The target is a BON domain protein from Planctomycetia.

Target sequence: MLLEASPAATAVAKNEAARAAIDETLVARIERIVRCRTGGRIRDLRVDVSEKRVVISGQTTTYYAKQLVTHAALDEIRDRALTNAIEVQ

Starting nanobody, numbered sequentially along the chain: QVQLVETGGGLVQAGGSLRLSCATSGFTSRIVFAGWYRQAPGKERELVASITSSGRTYYADSVKGRFTISRDNAKNTISLEMNSLKPDDTAVYYCNILLADDDDKDNWGQGTQVTVSS

Structure prediction before any mutation:
Amino acid sequence: MLLEASPAATAVAKNEAARAAIDETLVARIERIVRCRTGGRIRDLRVDVSEKRVVISGQTTTYYAKQLVTHAALDEIRDRALTNAIEVQ
Amino acid sequence: QVQLVETGGGLVQAGGSLRLSCATSGFTSRIVFAGWYRQAPGKERELVASITSSGRTYYADSVKGRFTISRDNAKNTISLEMNSLKPDDTAVYYCNILLADDDDKDNWGQGTQVTVSS
Repeated sequence: MLLEASPAATAVAKNEAARAAIDETLVARIERIVRCRTGGRIRDLRVDVSEKRVVISGQTTTYYAKQLVTHAALDEIRDRALTNAIEVQ
Repeated sequence: QVQLVETGGGLVQAGGSLRLSCATSGFTSRIVFAGWYRQAPGKERELVASITSSGRTYYADSVKGRFTISRDNAKNTISLEMNSLKPDDTAVYYCNILLADDDDKDNWGQGTQVTVSS
């Protein structure tokens, strides 16, 4: 057998798989900590993750709760921007 | 209890700079998160910048690179340095905080008006 994957091609595939796993884990961690920190005060909570950004959406009644979302999410995000799209009604 | 006093607003030409200051009082626990918000007429109040007790910051895309939030740990003062101001930055600016104690109450000051003329 003379077939070998190049080190560069193998590294790229491994990095992409690792990023996808990190994204799934990041969504779950943010959802968990946001629900915990806000005590369920965010209705229709949704976390969307892309390579550069985390977007958190939902509805709440106080800016206090919206600030809790930002604070909790910043503890979990290191390499991505955060958009807090929670609506205060 | 919690009192917030915003200062430093005013009228400035586009491209100009302002530095806002937020004096906080009426509490004994630590500030763990602070933010600057703005509200233009007919629009919702939006978070433009925030900072945690560890110094980690967040900026809205519309102000990133132009605004800088900071805090003075000794004086419970939160500042917003605003550079390269645009007419779209015209709004009343408010600060707010989270304390180590849980308090699900919105406490707002009167805010400070920033007006950017073209």

All structures and outcomes here are computed rather than measured, so read every effect on binding as a prediction.

## Trial 1

Q: In the binder's CDR3 loop, the backbone of D103 hydrogen-bonds to target Y64, which K105 only grazes. If we swap in D103F/K105M, does the binder hold on any differently?

A: Yes, it is predicted to lose much of its hold, and it has no reliable pose on the target. The bulky ring or the loss of two charges may unsettle the loop, but the changes cannot be judged separately. The starting design remains the reference.

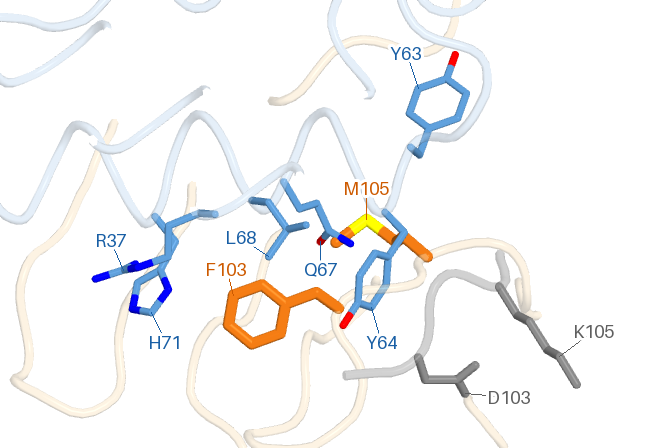
D103F/K105M overlaid on the reference pose near target Y63, Y64, Q67 and H71, with old side chains gray, new ones orange and target residues blue. Dashes in these pictures mark polar contacts in a single prediction; the text goes by what most predictions agree on, which may be fewer bonds.

## Trial 2

Q: Binder T57, in CDR2, makes no lasting contact with the target. Does T57I bind more tightly or more loosely than the reference?

A: More loosely, by prediction, so it is dropped. Its placement is uncertain, and the contacts do not explain the loss.

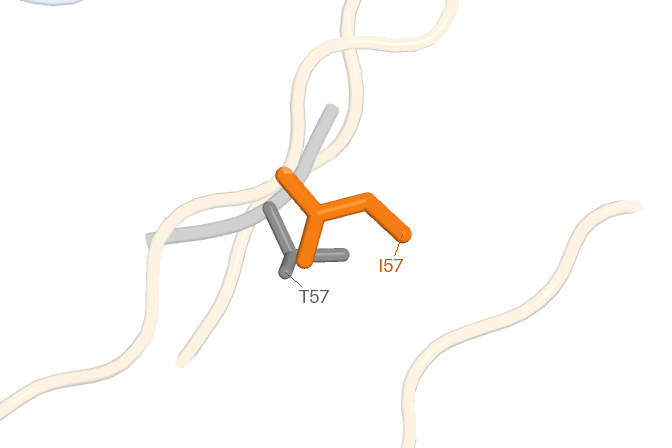
T57I, with no target residue near enough to draw.

## Trial 3

Q: In the binder's CDR1, T28 and I31 have no steady partner, while F33 lies against target Q67, T70 and H71. In CDR3, L98 touches target Y64, Q67, L68 and H71. Should T28I/I31V/F33E/L98V be avoided?

A: No, predicted binding improves, and this becomes the reference. The binder shifts position: E33 hydrogen-bonds to target H71, and both E33 and V98 rest against target Y64. Binder I28 and V31 stay out of contact.

Elsewhere, binder S50 gains a hydrogen bond to target Q67, R56 a salt bridge to target D75, and Y58 a contact with target T70. Binder V32 leaves target H71, and framework Y37 leaves target Q67. Trading two large hydrophobic side chains for a hydrogen-bond acceptor and a smaller one may suit this partly polar helical surface, though no single change can take the credit.

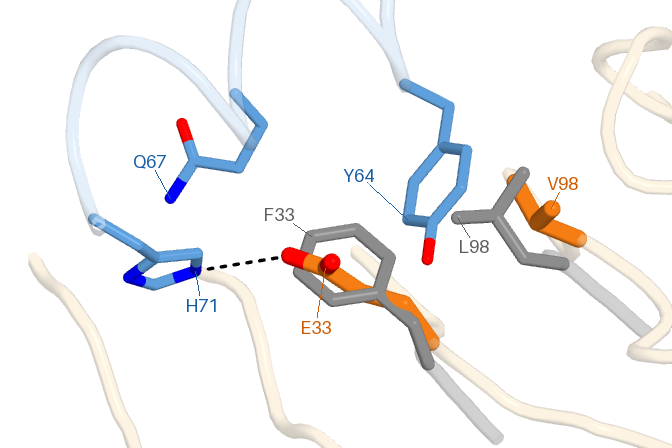
F33E/L98V with the two binders superimposed, beside target Y64, Q67 and H71.

## Trial 4

Q: Binder D103 now touches target Y64 and makes both a salt bridge and a backbone hydrogen bond with target R41. Does swapping in D103I alter the binder's hold?

A: Yes, it is predicted to hold on better, and D103I is carried forward. I103 gives up both links to target R41 but stays against Y64, while binder E33 adds packing against target H71. Isoleucine probably offers the tyrosine ring a better nonpolar surface. The charge may be dispensable because binder D104 still pairs with target R41.

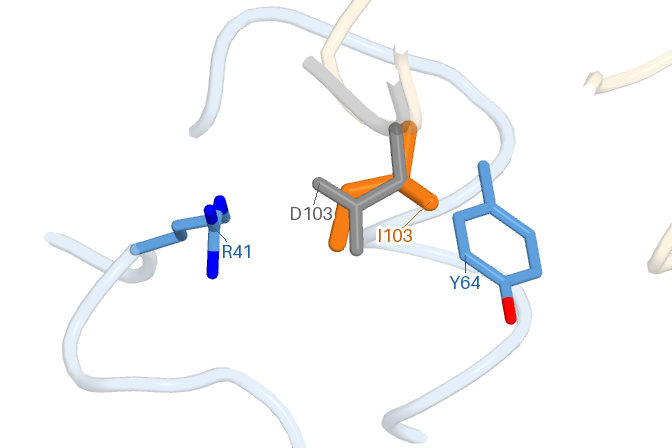
D103I beside target R41 and Y64.

## Trial 5

Q: In CDR2, binder T52 brushes target H71, and Y58 leans on target T70 and L74. In CDR3, D104 pairs with target R41, while D106 touches target T62 and Y63 and hydrogen-bonds to the backbone of Y63 and Y64. Is T52V/Y58E/D104S/D106K a tighter or looser binder?

A: Far looser, as modelled, so the reference stands. No dependable pose emerges. Likely costs include the lost salt bridge, the missing aromatic ring and a lysine side chain that cannot accept hydrogen bonds from the target backbone.

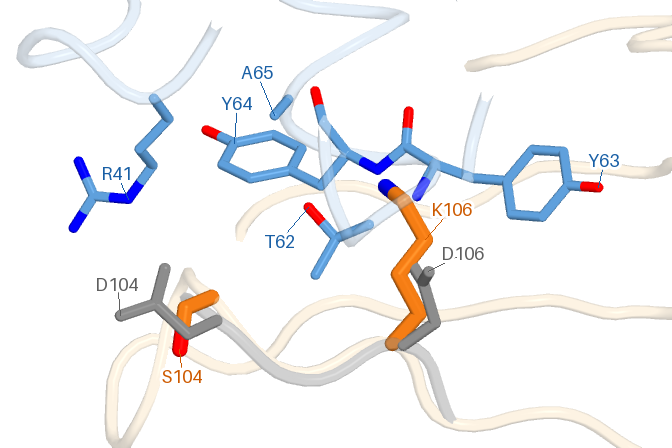
D104S/D106K overlaid on the reference pose near target R41, T62, Y63 and Y64.

## Trial 6

Q: Binder I103 sits against target Y64, and D106 bonds to the target backbone at Y63 and Y64. Should I103L/D106F be avoided?

A: Yes, computed binding drops sharply, leaving no trustworthy pose. Leucine is a modest change from isoleucine, so suspicion falls mainly on phenylalanine, which adds bulk and cannot make aspartate's hydrogen bonds.

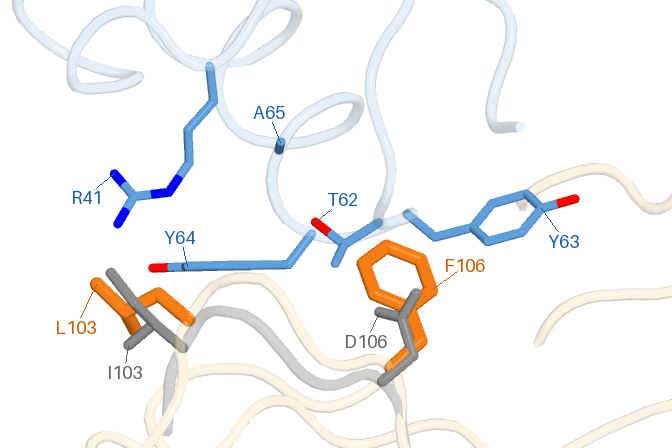
I103L/D106F overlaid on the reference pose near target R41, T62, Y63 and Y64.

## Trial 7

Q: Binder T52 just reaches target H71, and D104 forms a salt bridge with target R41. With T52E/D104K, does the binder hold on differently?

A: Yes, its predicted hold is much weaker, and its position is unresolved. Lysine puts a positive charge where the target offers arginine, plausibly turning attraction into repulsion. The new glutamate may also contribute.

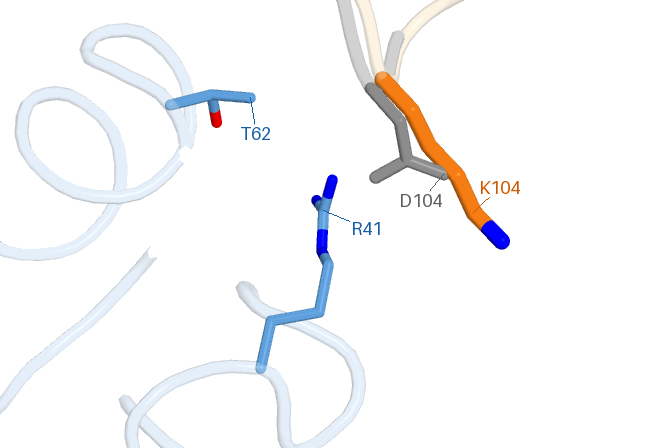
D104K beside target R41 and T62.

## Trial 8

Q: Binder I103 contacts target Y64, while D106 nestles against target T62 and Y63. Would you expect I103W/D106Q to bind more tightly or more loosely?

A: Much more loosely, the prediction says, with no firm pose. Glutamine can hydrogen-bond, but it is longer than aspartate and uncharged, so it may fit the target backbone poorly. Tryptophan could also crowd target Y64.

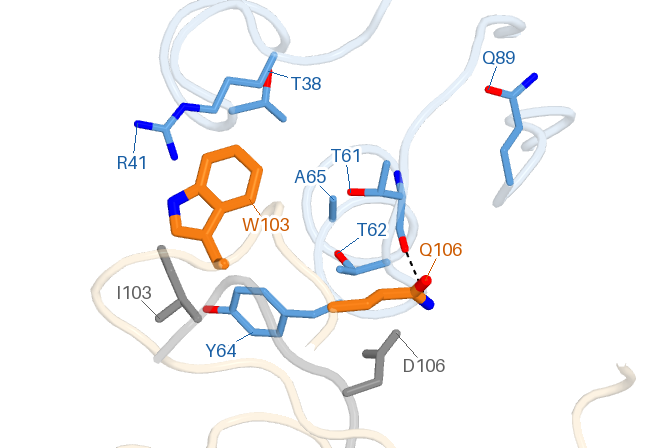
I103W/D106Q among target residues including R41, T62, Y64 and A65.

## Trial 9

Q: Binder V98 rests on target Y64, whose backbone bonds to binder D106. Should we steer clear of V98M/D106N?

A: Yes, expected binding falls steeply, and the new contacts cannot be assigned. Asparagine nearly preserves aspartate's shape, which hints that the negative charge matters. However, the longer methionine could be disruptive in its own right.

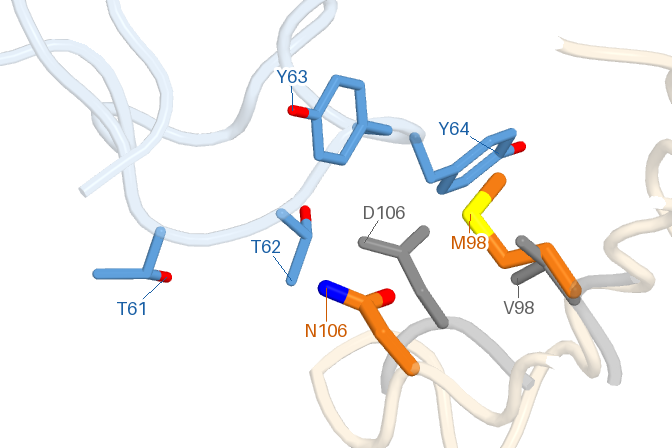
V98M/D106N overlaid on the reference pose near target T61, T62, Y63 and Y64.

## Trial 10

Q: Binder R56 pairs with target D75, and binder D104 with target R41. If we introduce R56E/D104Y, does the hold change?

A: Yes, the modelled hold weakens greatly, without a convincing pose. Both salt bridges lose their charge pairing: glutamate may repel target D75, and tyrosine offers no negative charge to target R41. Either could account for the loss.

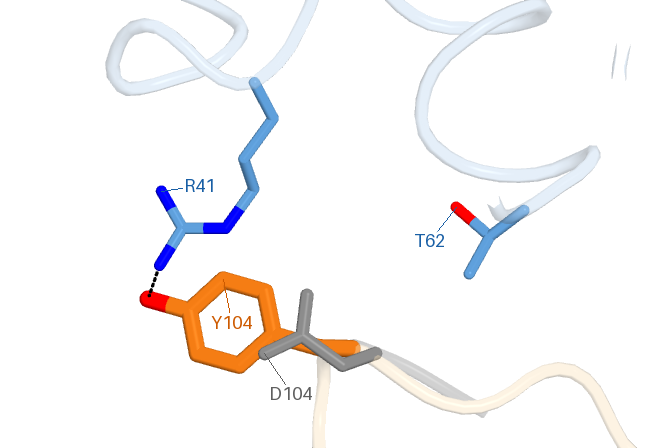
D104Y beside target R41 and T62.

## Trial 11

Q: In the binder's CDR2, S50 hydrogen-bonds to target Q67, R56 pairs with target D75, and Y58 covers target T70 and L74. Binder V98 meets target Y64. Does S50T/R56L/Y58K/V98A tighten or loosen binding?

A: It loosens predicted binding considerably, and no clear pose remains. Removing the tyrosine ring and shortening valine may strip packing from two parts of the interface, though four simultaneous changes leave the cause open.

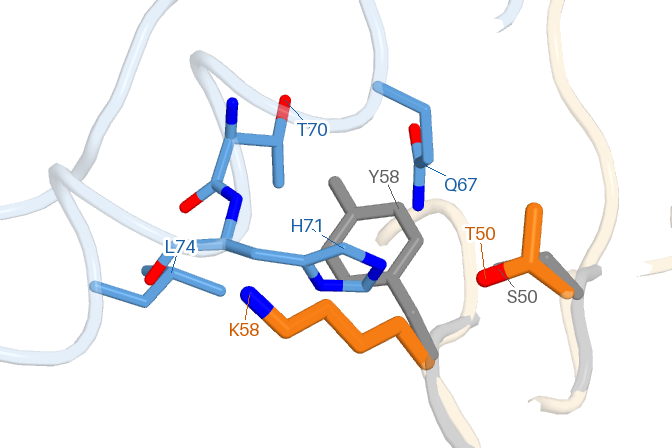
S50T/Y58K overlaid on the reference pose near target Q67, T70, H71 and L74.

## Trial 12

Q: Binder S50 bonds to target Q67, and D104 balances the charge of target R41. Should S50Y/D104Y be avoided?

A: Yes, computed binding is far poorer, and the binder cannot be placed reliably. Tyrosine may be too large for serine's space beside target Q67, and losing the salt bridge probably adds to the cost.

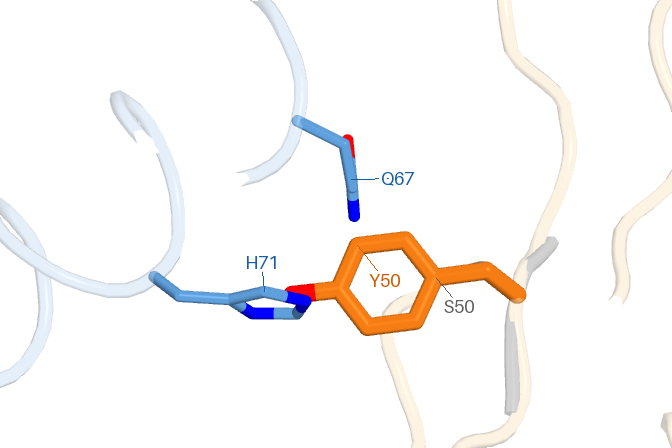
S50Y overlaid on the reference pose near target Q67 and H71.

## Trial 13

Q: Binder T52 skims target H71, while D104 pairs with target R41. Does T52S/D104Y hold the target any differently?

A: Yes, it is predicted to hold far less well, with no settled pose. T52S removes only a methyl group from a marginal contact, so replacing the aspartate is the likelier cause.

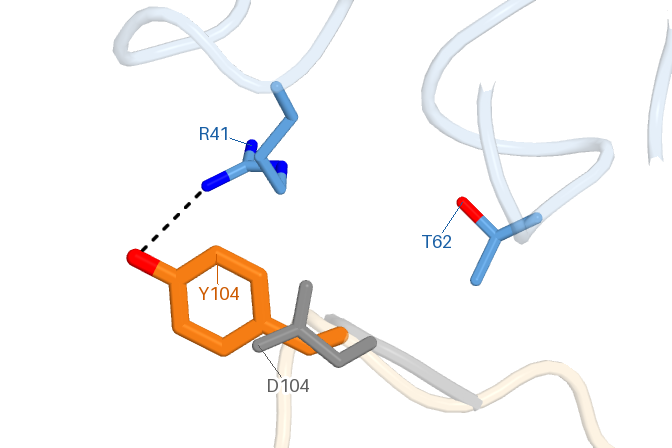
D104Y with target R41 and T62 nearby.

## Trial 14

Q: Binder S50 contacts target Q67, and Y58 contacts target T70 and L74. Binder V98 and D106 meet the target stretch from T62 to Y64. Is binding tighter or looser with S50D/Y58R/V98A/D106L?

A: Much looser in the prediction, and the pose is uncertain. Leucine branches like aspartate, but its side chain cannot hydrogen-bond, which may leave target backbone groups unsatisfied. The two new CDR2 charges and the smaller alanine could also hurt.

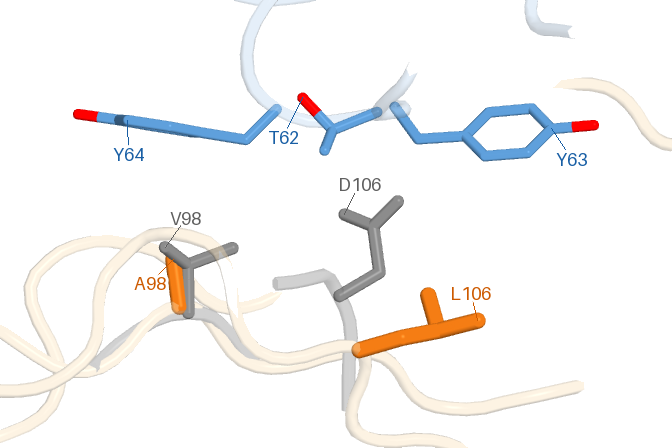
V98A/D106L overlaid on the reference pose near target T62, Y63 and Y64.

## Trial 15

Q: Binder Y58 lies along target T70 and L74, and D106 engages the backbone of target Y63 and Y64. Is Y58S/D106F one to avoid?

A: Yes, modelled binding suffers heavily, and no credible pose is found. Serine is probably too small to replace the ring's packing, while phenylalanine offers the backbone no polar partner.

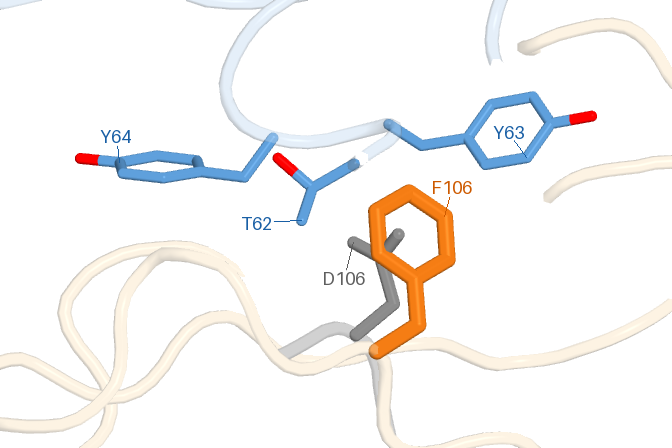
D106F overlaid on the reference pose near target T62, Y63 and Y64.

## Trial 16

Q: Binder R30, in CDR1, has no persistent target contact, while R56 makes a salt bridge with target D75. If we swap in R30D/R56K, does the hold differ?

A: Yes, the binder is predicted to hold on better, and this becomes the reference. Neither D30 nor K56 touches the target steadily, but binder Y58 gains contact with target H71. The salt bridge to target D75 therefore looks dispensable. The contacts do not clearly explain the gain or show which change produces it.

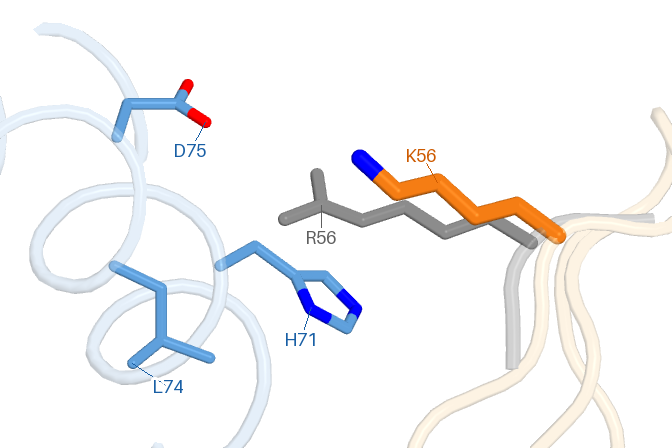
R56K near target H71, L74 and D75.

## Trial 17

Q: Binder V98 and I103 both touch target Y64, K105 grazes target T62, and D106 bonds to the backbone of target Y63 and Y64. Does V98A/I103V/K105A/D106N bind more tightly or more loosely than the reference?

A: Far more loosely, by prediction, so the reference is kept. The variant has no reliable pose. Smaller side chains may leave target Y64 poorly covered, and asparagine again removes the charge at binder position 106.

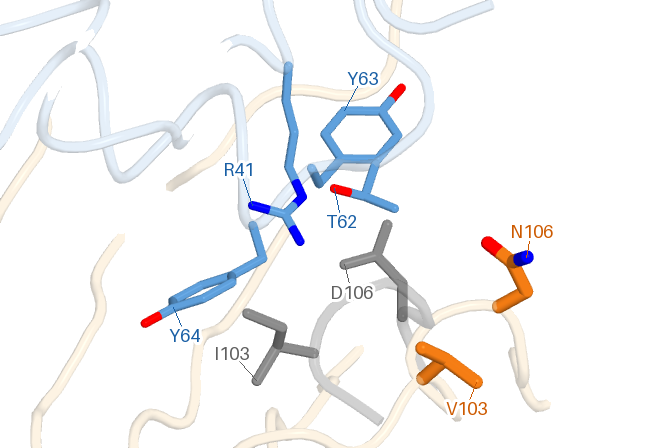
I103V/D106N overlaid on the reference pose near target R41, T62, Y63 and Y64.

## What the predictions favor

The best design comes from trial 16 and carries T28I/R30D/I31V/F33E/R56K/L98V/D103I. It is predicted to bind far better than the start, with moderate confidence in its modelled interface.

Final sequence: QVQLVETGGGLVQAGGSLRLSCATSGFISDVVEAGWYRQAPGKERELVASITSSGKTYYADSVKGRFTISRDNAKNTISLEMNSLKPDDTAVYYCNIVLADDIDKDNWGQGTQVTVSS

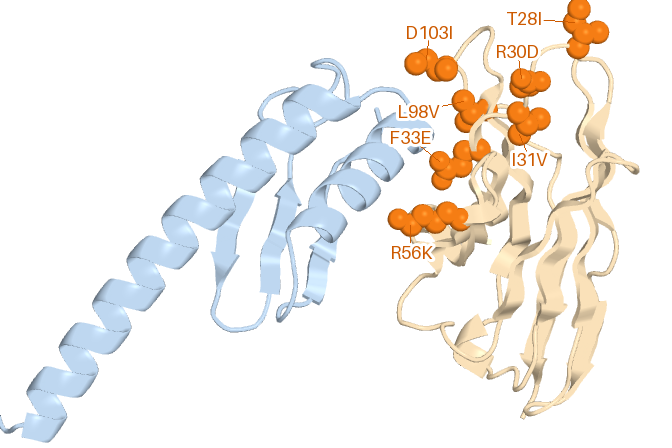
The final complex, with the target pale blue, the binder pale orange and side chains that differ from the start as orange spheres.

The predictions favor covering the target's adjacent tyrosines. Binder V32, E33, V98 and I103 surround target Y64, while framework Y37, R45 and W108 meet target Y63. Nonpolar isoleucine at 103 is the only improvement shown by a single change. Further along the helix, binder E33 hydrogen-bonds to target Q67 and H71, framework L47 touches target Q67, and aromatic Y58 lies against target H71 and L74.

They also favor two short acidic side chains in CDR3: D104 for target R41, and D106 for the backbone of target Y63 and Y64. Every variant replacing binder D104, D106 or Y58 has much weaker predicted binding, although each includes other changes. On this evidence, keep those three residues, retain valine at 98 and isoleucine at 103, and avoid T57I.